# Substitutions in an antibody Fv against a rubrerythrin domain protein

The target was a rubrerythrin diiron-binding domain-containing protein from Planctomycetota.

Target sequence (residues cited without a prefix): MAKITQQDKDKIIGEFETMKSFEESARDLYLKISSEPSVENQRIKNTFAVIAKDEQRHAEIVQKIINIISNAL

Starting Fv (heavy chain H: and light chain L:, each numbered sequentially): VH: QVQLVQSGAEVKKPGASVKVSCKASGYTFTHHYLHWVRQAPGQGLEWVGWIFPFFGLTFYAQKFRGRVTMTRDTSISTAYMELSRLRSDDTAVYYCARLIIIGASVRVDRYPWGRGTLVTVSS VL: QAVLTQPPSVSGAPGQRVTISCTGSSSNFDDDYYVHWYQQLPGTAPKLLIYENSNRPSGVPDRFSGSKSGTSASLAITGLQAEDEADYYCQSKLWTTSTTVFGGGTQLTVL

Folding the sequences together gives this model.
Amino acid sequence: MAKITQQDKDKIIGEFETMKSFEESARDLYLKISSEPSVENQRIKNTFAVIAKDEQRHAEIVQKIINIISNAL
Amino acid sequence: QVQLVQSGAEVKKPGASVKVSCKASGYTFTHHYLHWVRQAPGQGLEWVGWIFPFFGLTFYAQKFRGRVTMTRDTSISTAYMELSRLRSDDTAVYYCARLIIIGASVRVDRYPWGRGTLVTVSS
Amino acid sequence: QAVLTQPPSVSGAPGQRVTISCTGSSSNFDDDYYVHWYQQLPGTAPKLLIYENSNRPSGVPDRFSGSKSGTSASLAITGLQAEDEADYYCQSKLWTTSTTVFGGGTQLTVL
């Protein structure tokens, strides 16, 4: 196997962009729950806010992977 | 090539509803956020909301809650924005767009805007 | 709610340098967030000009540059040309909510 084609590189980047989008959608779901007025339990709201931060960090990590792949070859 | 193609201009009377469409091509429609942004004549850009089509998950700017509904038909890769109880200050160009929210891909051509749909609300 | 404040207008002569500021609230964030800039030529949809504070997409001239410090961001245009006459918007996201926000826009006039 000589080199990764641009087509191969674009396909791999597309897969990580999909992963990032789903991490972002999970964060947004948890943020929605954490700010929902009908959810009265503050511990539940705080937990979802914390989990949303985790999903944010996961999306950022995936973006770093995309940047590495884009720049390296 | 990623493209967003919007429906044509609309003229509506106050109190009516309008439904604008946005057909996506060149990417997996269900896997990426689609945003709606409007611009009244001579005014700036105003974010209306987004949809994540895979789940049909939506989030609306507070100004539009209760009047806007965003939906999609995944079988034809098309998103819709419906705005009800129209008033004259809803006159604007309505754009659909893939916005960069957290971290940008180096492939910025994957984040296009539609050409816009003019909605005119007049008596 | 975060608000992004831009000057309503700026102007410059051909060949000069202009800057456009974008100032946000600092009070509601655990982390800094990214600022993006859009150019809107008359009668057209906005076009991404600068992303993630300072990065230029392919095809954007290097006379456009961006920077961000704290809650303030700046777009600089050097070697000003007539075709730069446009509206410019900053955009950012509050990570603690599911919203995004645009600045009010800045009309650039080339004299």

All structures and binding effects here are model predictions, and experiments might show something different.

## 1. H:His32 to Arg

In the model, H:His32 to Arg appeared to boost binding. In CDR-H1, histidine had rested against Glu17 and hydrogen-bonded to Ser21. Arginine kept the Glu17 contact and bonded instead to Thr18 and the Gly14 backbone, so its reach along the helix probably helped. This variant became the parent.

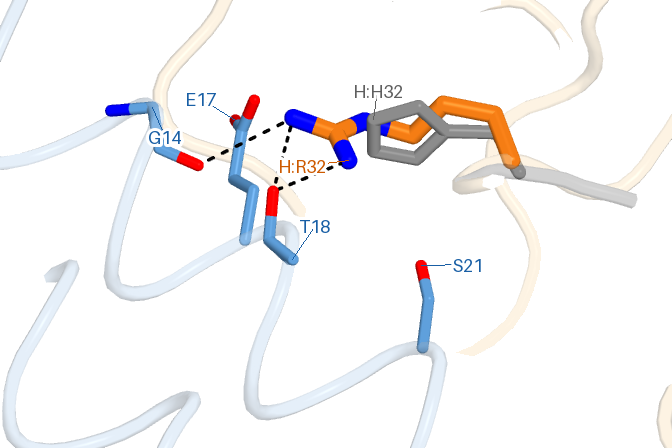
H:His32 (gray) to Arg (orange), with target residues Gly14, Glu17, Thr18 and Ser21 in blue. Here and below, any dashes link polar atoms that lie close in one sampled model; the description keeps to bonds found in a majority of the models.

## 2. H:Tyr33 to Arg and L:Trp95 to Arg

With H:Tyr33 to Arg and L:Trp95 to Arg, predicted affinity was severely compromised. The tyrosine had lain against Glu24 and Ser25, hydrogen-bonding to their backbone and to Asp28. Its replacement bonded to Ser25 and formed a salt bridge with Asp28, but lost the ring packing and put positive charge beside Arg27. The light-chain substitution removed faint contacts with Gln56 and Glu60, and may have shared the blame.

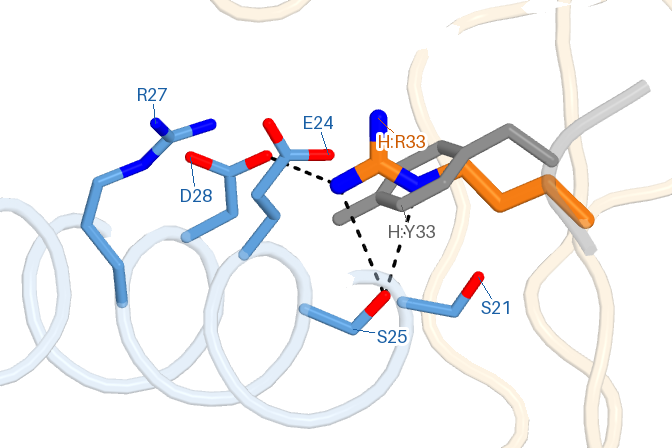
H:Tyr33 to Arg, with target residues Glu24, Ser25, Arg27 and Asp28.

## 3. H:Phe52 to Tyr

Next came H:Phe52 to Tyr; relative to the parent, modelled binding deteriorated sharply. This CDR-H2 ring had nestled against Ser21, Phe22 and Ser25. There may have been no room for a hydroxyl, but the variant could not be placed reliably enough to tell.

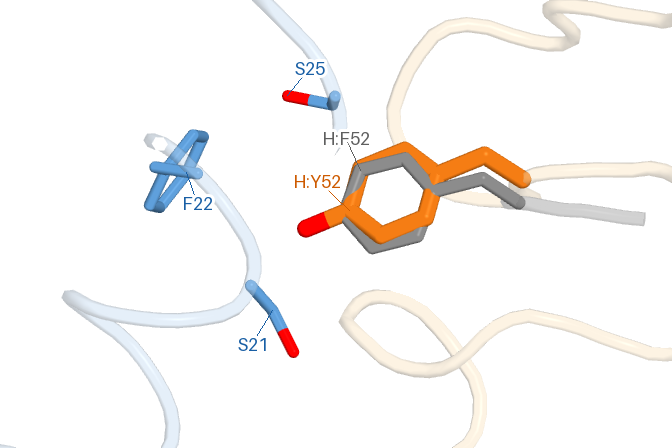
H:Phe52 to Tyr, with target residues Ser21, Phe22 and Ser25.

## 4. H:Tyr33 to His

Consider H:Tyr33 to His, which badly hurt predicted binding. No dependable model of the complex emerged. Plausibly, the smaller ring could not both cover Glu24 and Ser25 and reproduce tyrosine's hydrogen bonds.

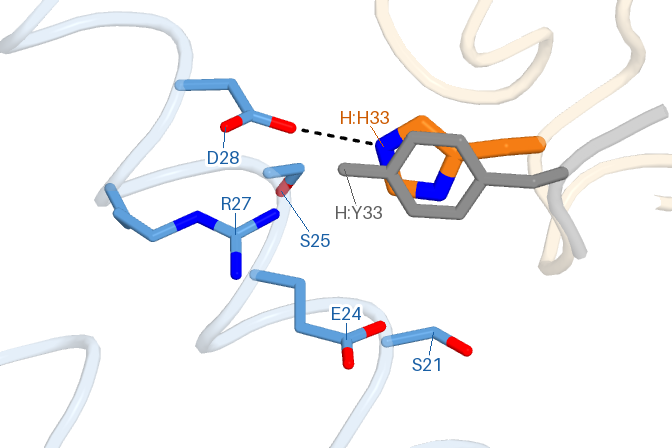
H:Tyr33 to His, with target residues Glu24, Ser25 and Asp28.

## 5. H:Arg32 to Lys and L:Thr96 to Ile

Carrying H:Arg32 to Lys and L:Thr96 to Ile, the modelled complex appeared far less stable than the parent's. Lysine kept the charge but lost the bonds to Gly14 and Thr18, only grazing Glu17 and Ser21. In CDR-L3, isoleucine gave up a marginal contact with Arg27. The missing guanidinium seemed the likelier cause, though neither substitution was tested alone.

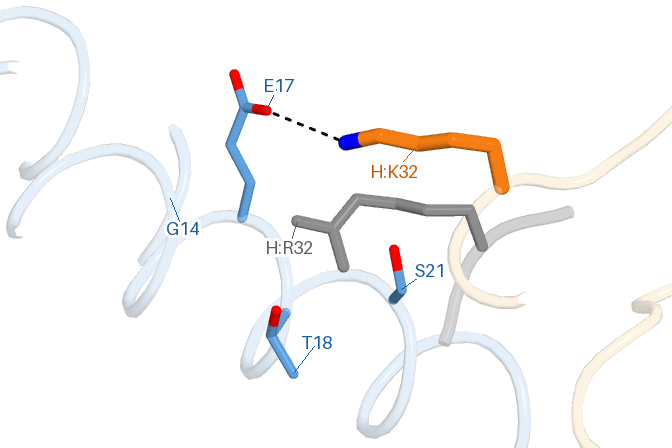
H:Arg32 to Lys, with target residues Gly14, Glu17, Thr18 and Ser21.

## 6. L:Thr97 to Leu

As for L:Thr97 to Leu, the variant was predicted to bind much like the parent. Threonine had only brushed Arg27 and leucine found no lasting partner, so little seemed at stake. Elsewhere H:Val106 met Ser70, without evident benefit. The parent was retained.

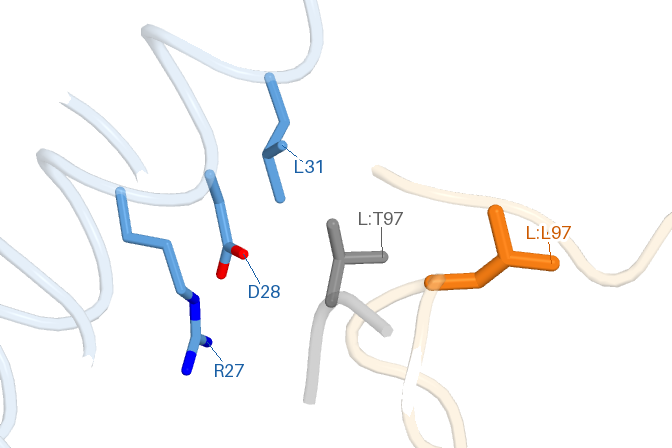
L:Thr97 to Leu, with target residues Arg27, Asp28 and Leu31.

## 7. H:Phe52 to Gln

By the prediction, H:Phe52 to Gln greatly compromised binding, and the bound arrangement was uncertain. Both tyrosine and glutamine had added polarity here, suggesting that the patch formed by Ser21, Phe22 and Ser25 preferred a nonpolar ring.

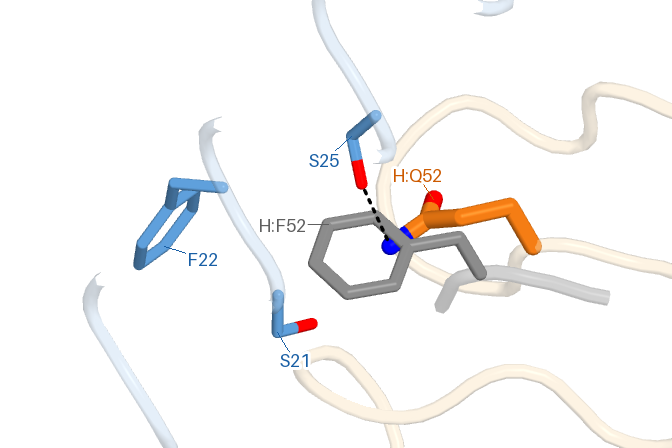
H:Phe52 to Gln, with target residues Ser21, Phe22 and Ser25.

## 8. H:Arg32 to Tyr

For H:Arg32 to Tyr, computed affinity was essentially unaltered. Tyrosine lost the Gly14 bond but leaned on Glu17 and Ser21 and still hydrogen-bonded to Thr18. Histidine and lysine had both lacked that Thr18 bond, which perhaps mattered more than charge. Arginine stayed in the parent.

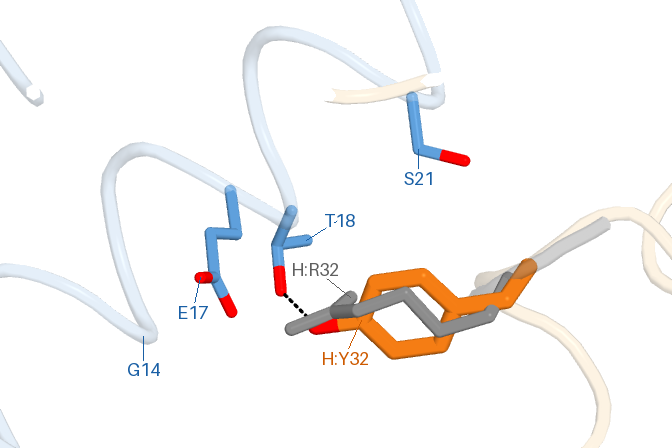
H:Arg32 to Tyr, with target residues Gly14, Glu17, Thr18 and Ser21.

## 9. H:His31 to Arg

With H:His31 to Arg, predicted binding fell far below the parent's. Arginine lay against Thr18 and Phe22, as histidine had, and added a backbone hydrogen bond to Ser21. The contacts did not explain the loss.

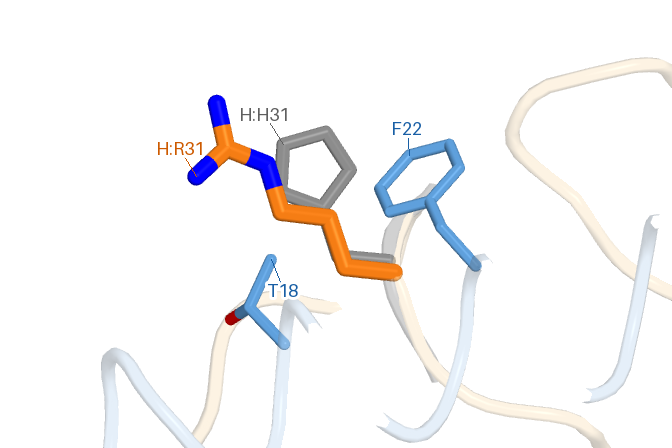
H:His31 to Arg, with target residues Thr18 and Phe22.

## 10. H:Val106 to Gly and L:Thr96 to Tyr

Take H:Val106 to Gly with L:Thr96 to Tyr: together they helped modelled binding. Where threonine had skimmed Arg27, the larger tyrosine reached Leu31 and Lys53, both of which offer aliphatic surface to a ring. In CDR-H3, neither valine nor glycine held a steady contact, but neighbouring H:Ser105 gained a backbone hydrogen bond to Ser70, while H:Arg110 lost its salt bridge to Glu17. Both substitutions were carried forward.

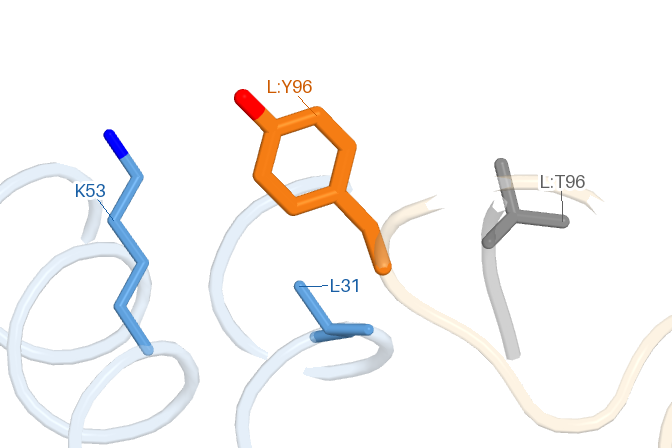
L:Thr96 to Tyr, with target residues Leu31 and Lys53.

## 11. H:Gly103 to Asn

Bearing H:Gly103 to Asn, the complex was computed to be less stable than the parent's. Glycine's backbone bond to Lys20 gave way to a glancing contact with Gln63. H:Ile102 also came away from Glu24 and Gln63, and H:Ser105 from Ser70, as though the loop needed glycine to settle against the helices.

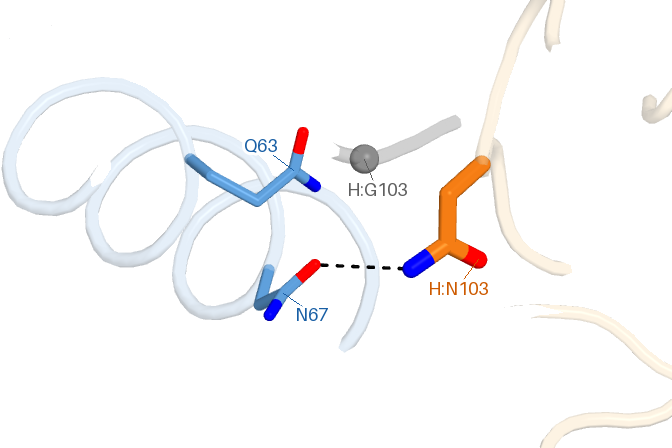
H:Gly103 to Asn, with the parent overlaid on the variant's pose near target residues Gln63 and Asn67.

## 12. L:Tyr96 to Ser

Regarding L:Tyr96 to Ser, the prediction was looser binding. Serine scarcely reached Leu31 and lost Lys53, and the return of the salt bridge between H:Arg110 and Glu17 did not compensate. Since H:Gly106 was still present, this suggested that the tyrosine contributed in its own right.

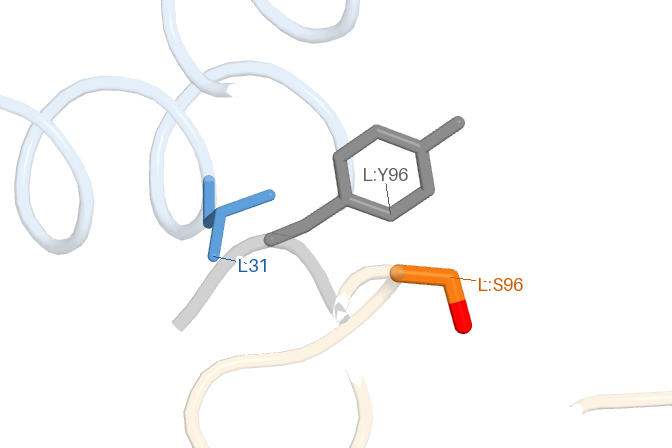
L:Tyr96 to Ser, with the parent overlaid on the variant's pose near target residue Leu31.

## 13. H:Leu57 to Val

In the calculation, H:Leu57 to Val appeared to weaken binding. Leucine had extended from CDR-H2 onto Asp28 and Leu29, whereas valine merely grazed Lys32. Both are hydrophobic, so the shorter reach was the probable cause.

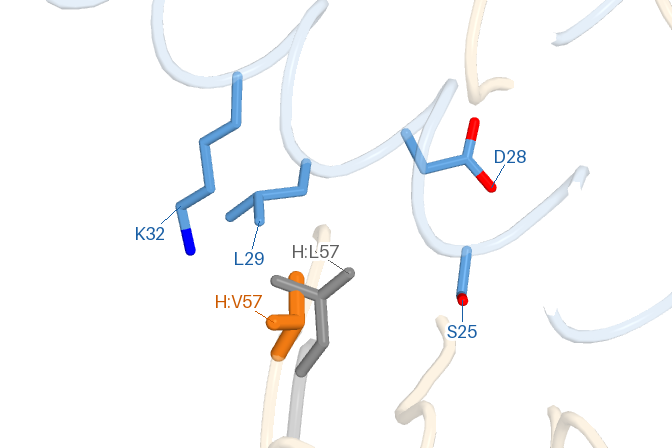
H:Leu57 to Val, with target residues Asp28, Leu29 and Lys32.

## 14. H:Ile101 to Gly

For H:Ile101 to Gly, predicted affinity improved. Neither residue engaged the target steadily, but H:Ile102 gained contact with Glu60, and L:Trp95 with Arg27 and Lys53. Removing a branched side chain may have let CDR-H3 and CDR-L3 seat more closely. This variant became the parent.

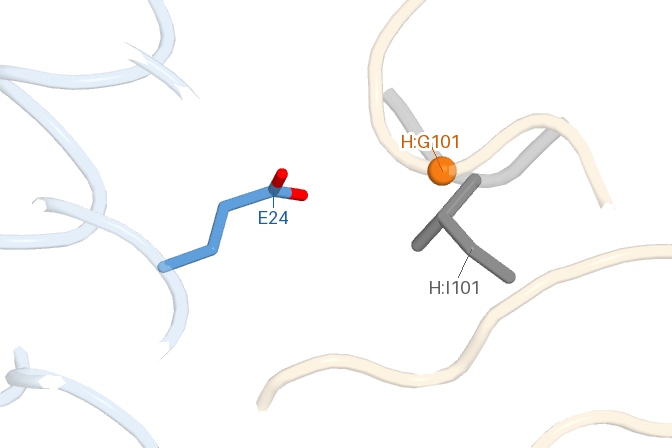
H:Ile101 to Gly, with target residue Glu24.

## 15. H:Ile102 to Ser and L:Val35 to Ile

After H:Ile102 to Ser and L:Val35 to Ile, modelled binding remained about level with the parent's. Serine gave up packing against Glu24, Ala59, Glu60 and Gln63 but made a backbone bond to Lys20, while H:Gly103 switched its own from Lys20 to Gln63. That rearrangement may have offset the loss. The CDR-L1 position had no persistent contact before or after, and neither substitution was kept.

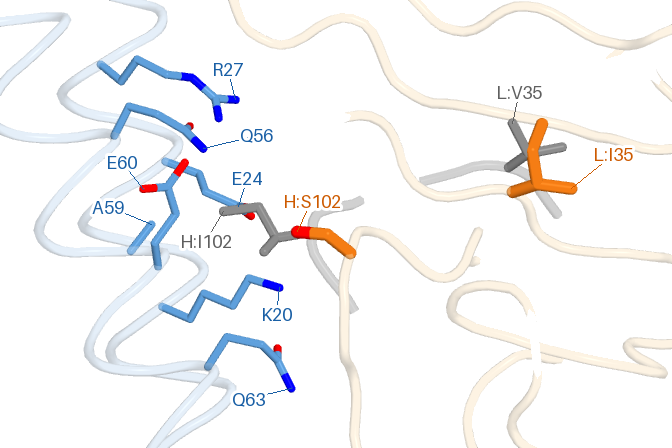
H:Ile102 to Ser and L:Val35 to Ile, with target residues Lys20, Glu24, Ala59, Glu60 and Gln63.

## 16. H:Tyr33 to Gln

Now consider H:Tyr33 to Gln, which greatly hurt predicted binding and left no trustworthy pose. Like arginine and histidine, glutamine can hydrogen-bond, so polar groups alone apparently could not replace a phenol ring lying over Glu24 and Ser25.

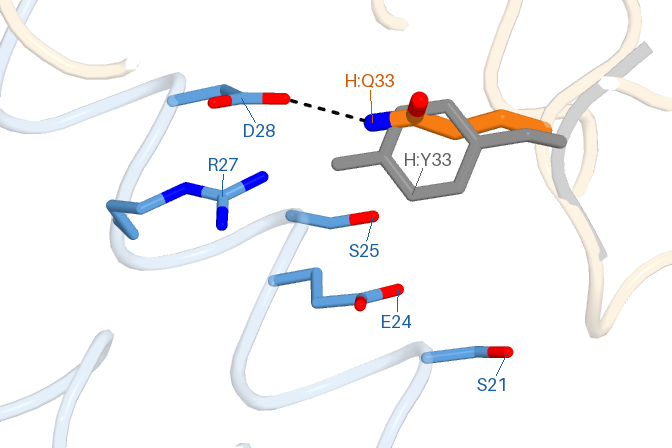
H:Tyr33 to Gln, with target residues Glu24, Ser25 and Asp28.

## 17. H:Arg32 to Lys and H:Ile102 to Tyr

Carrying H:Arg32 to Lys and H:Ile102 to Tyr, the computed complex looked much less stable than the parent's. Lysine again lost the bonds to Gly14 and Thr18. Tyrosine traded isoleucine's broad packing for contact with Gln56 and a backbone bond to Lys20. Sharing lysine with variant 5 made that residue the suspect, without isolating it.

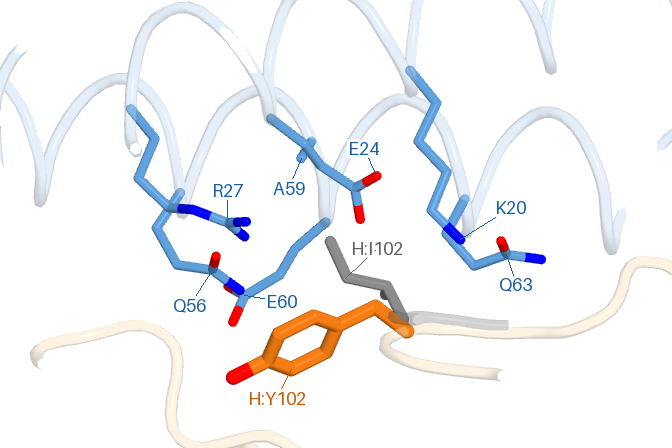
H:Ile102 to Tyr, with target residues Lys20, Glu24, Gln56, Glu60 and Gln63.

## 18. H:His31 to Glu

As for H:His31 to Glu, the variant was expected to bind about as well as the parent. Glutamate preserved the contacts with Thr18 and Phe22 and the backbone bond to Ser21, and added a hydrogen bond to Thr18. A ring therefore seemed dispensable here, but the substitution was not adopted.

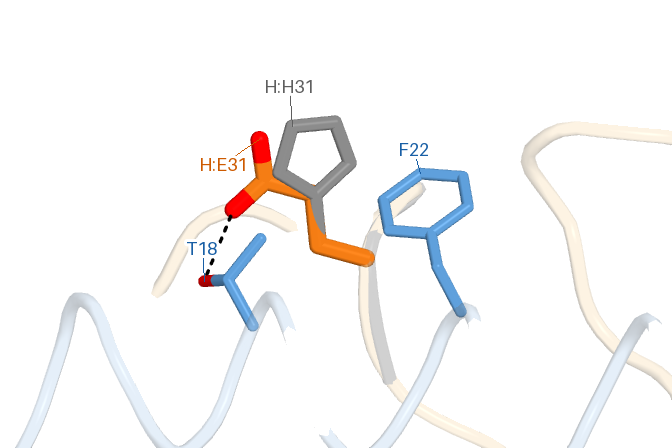
H:His31 to Glu, with target residues Thr18 and Phe22.

## The final design

Variant 14 was the best overall and was predicted to bind far better than the starting Fv, with a confidently modelled interface. It carried H:His32 to Arg, H:Ile101 to Gly, H:Val106 to Gly and L:Thr96 to Tyr.

Final sequence: VH: QVQLVQSGAEVKKPGASVKVSCKASGYTFTHRYLHWVRQAPGQGLEWVGWIFPFFGLTFYAQKFRGRVTMTRDTSISTAYMELSRLRSDDTAVYYCARLIGIGASGRVDRYPWGRGTLVTVSS VL: QAVLTQPPSVSGAPGQRVTISCTGSSSNFDDDYYVHWYQQLPGTAPKLLIYENSNRPSGVPDRFSGSKSGTSASLAITGLQAEDEADYYCQSKLWYTSTTVFGGGTQLTVL

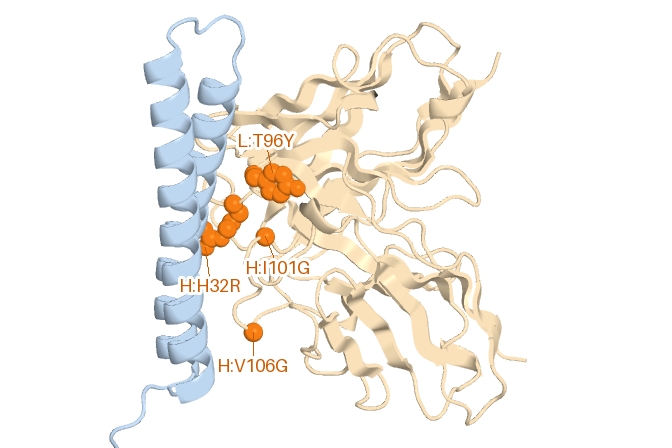
The final complex, with the target in pale blue, the binder in pale orange and the substituted side chains as orange spheres.

## What this target wants

The predictions favored an aromatic core against the helical face from Ser21 to Asp28. H:Tyr33 supplied both packing and hydrogen bonds, and H:Phe52 a nonpolar ring; every variant that replaced either fared far worse. H:Trp50, H:Phe54 and H:Phe55 lined the same face but were never varied.

Around that core, the models favored reach: arginine or tyrosine at H:32 to hydrogen-bond with Thr18, and leucine over valine at H:57 to meet Asp28 and Leu29. Tyrosine outperformed serine at L:96, although it was not among the steady contacts in the final model, where L:Trp95 lay against Arg27, Lys53 and Gln56. In CDR-H3, glycine was favored at H:101 and H:103, probably for loop fit, while its value at H:106 was never isolated.

The predictions argued against arginine at H:31, where histidine or glutamate served, and less certainly against lysine at H:32. They also cautioned against trading ring packing for a salt bridge to Asp28, with Arg27 so close by.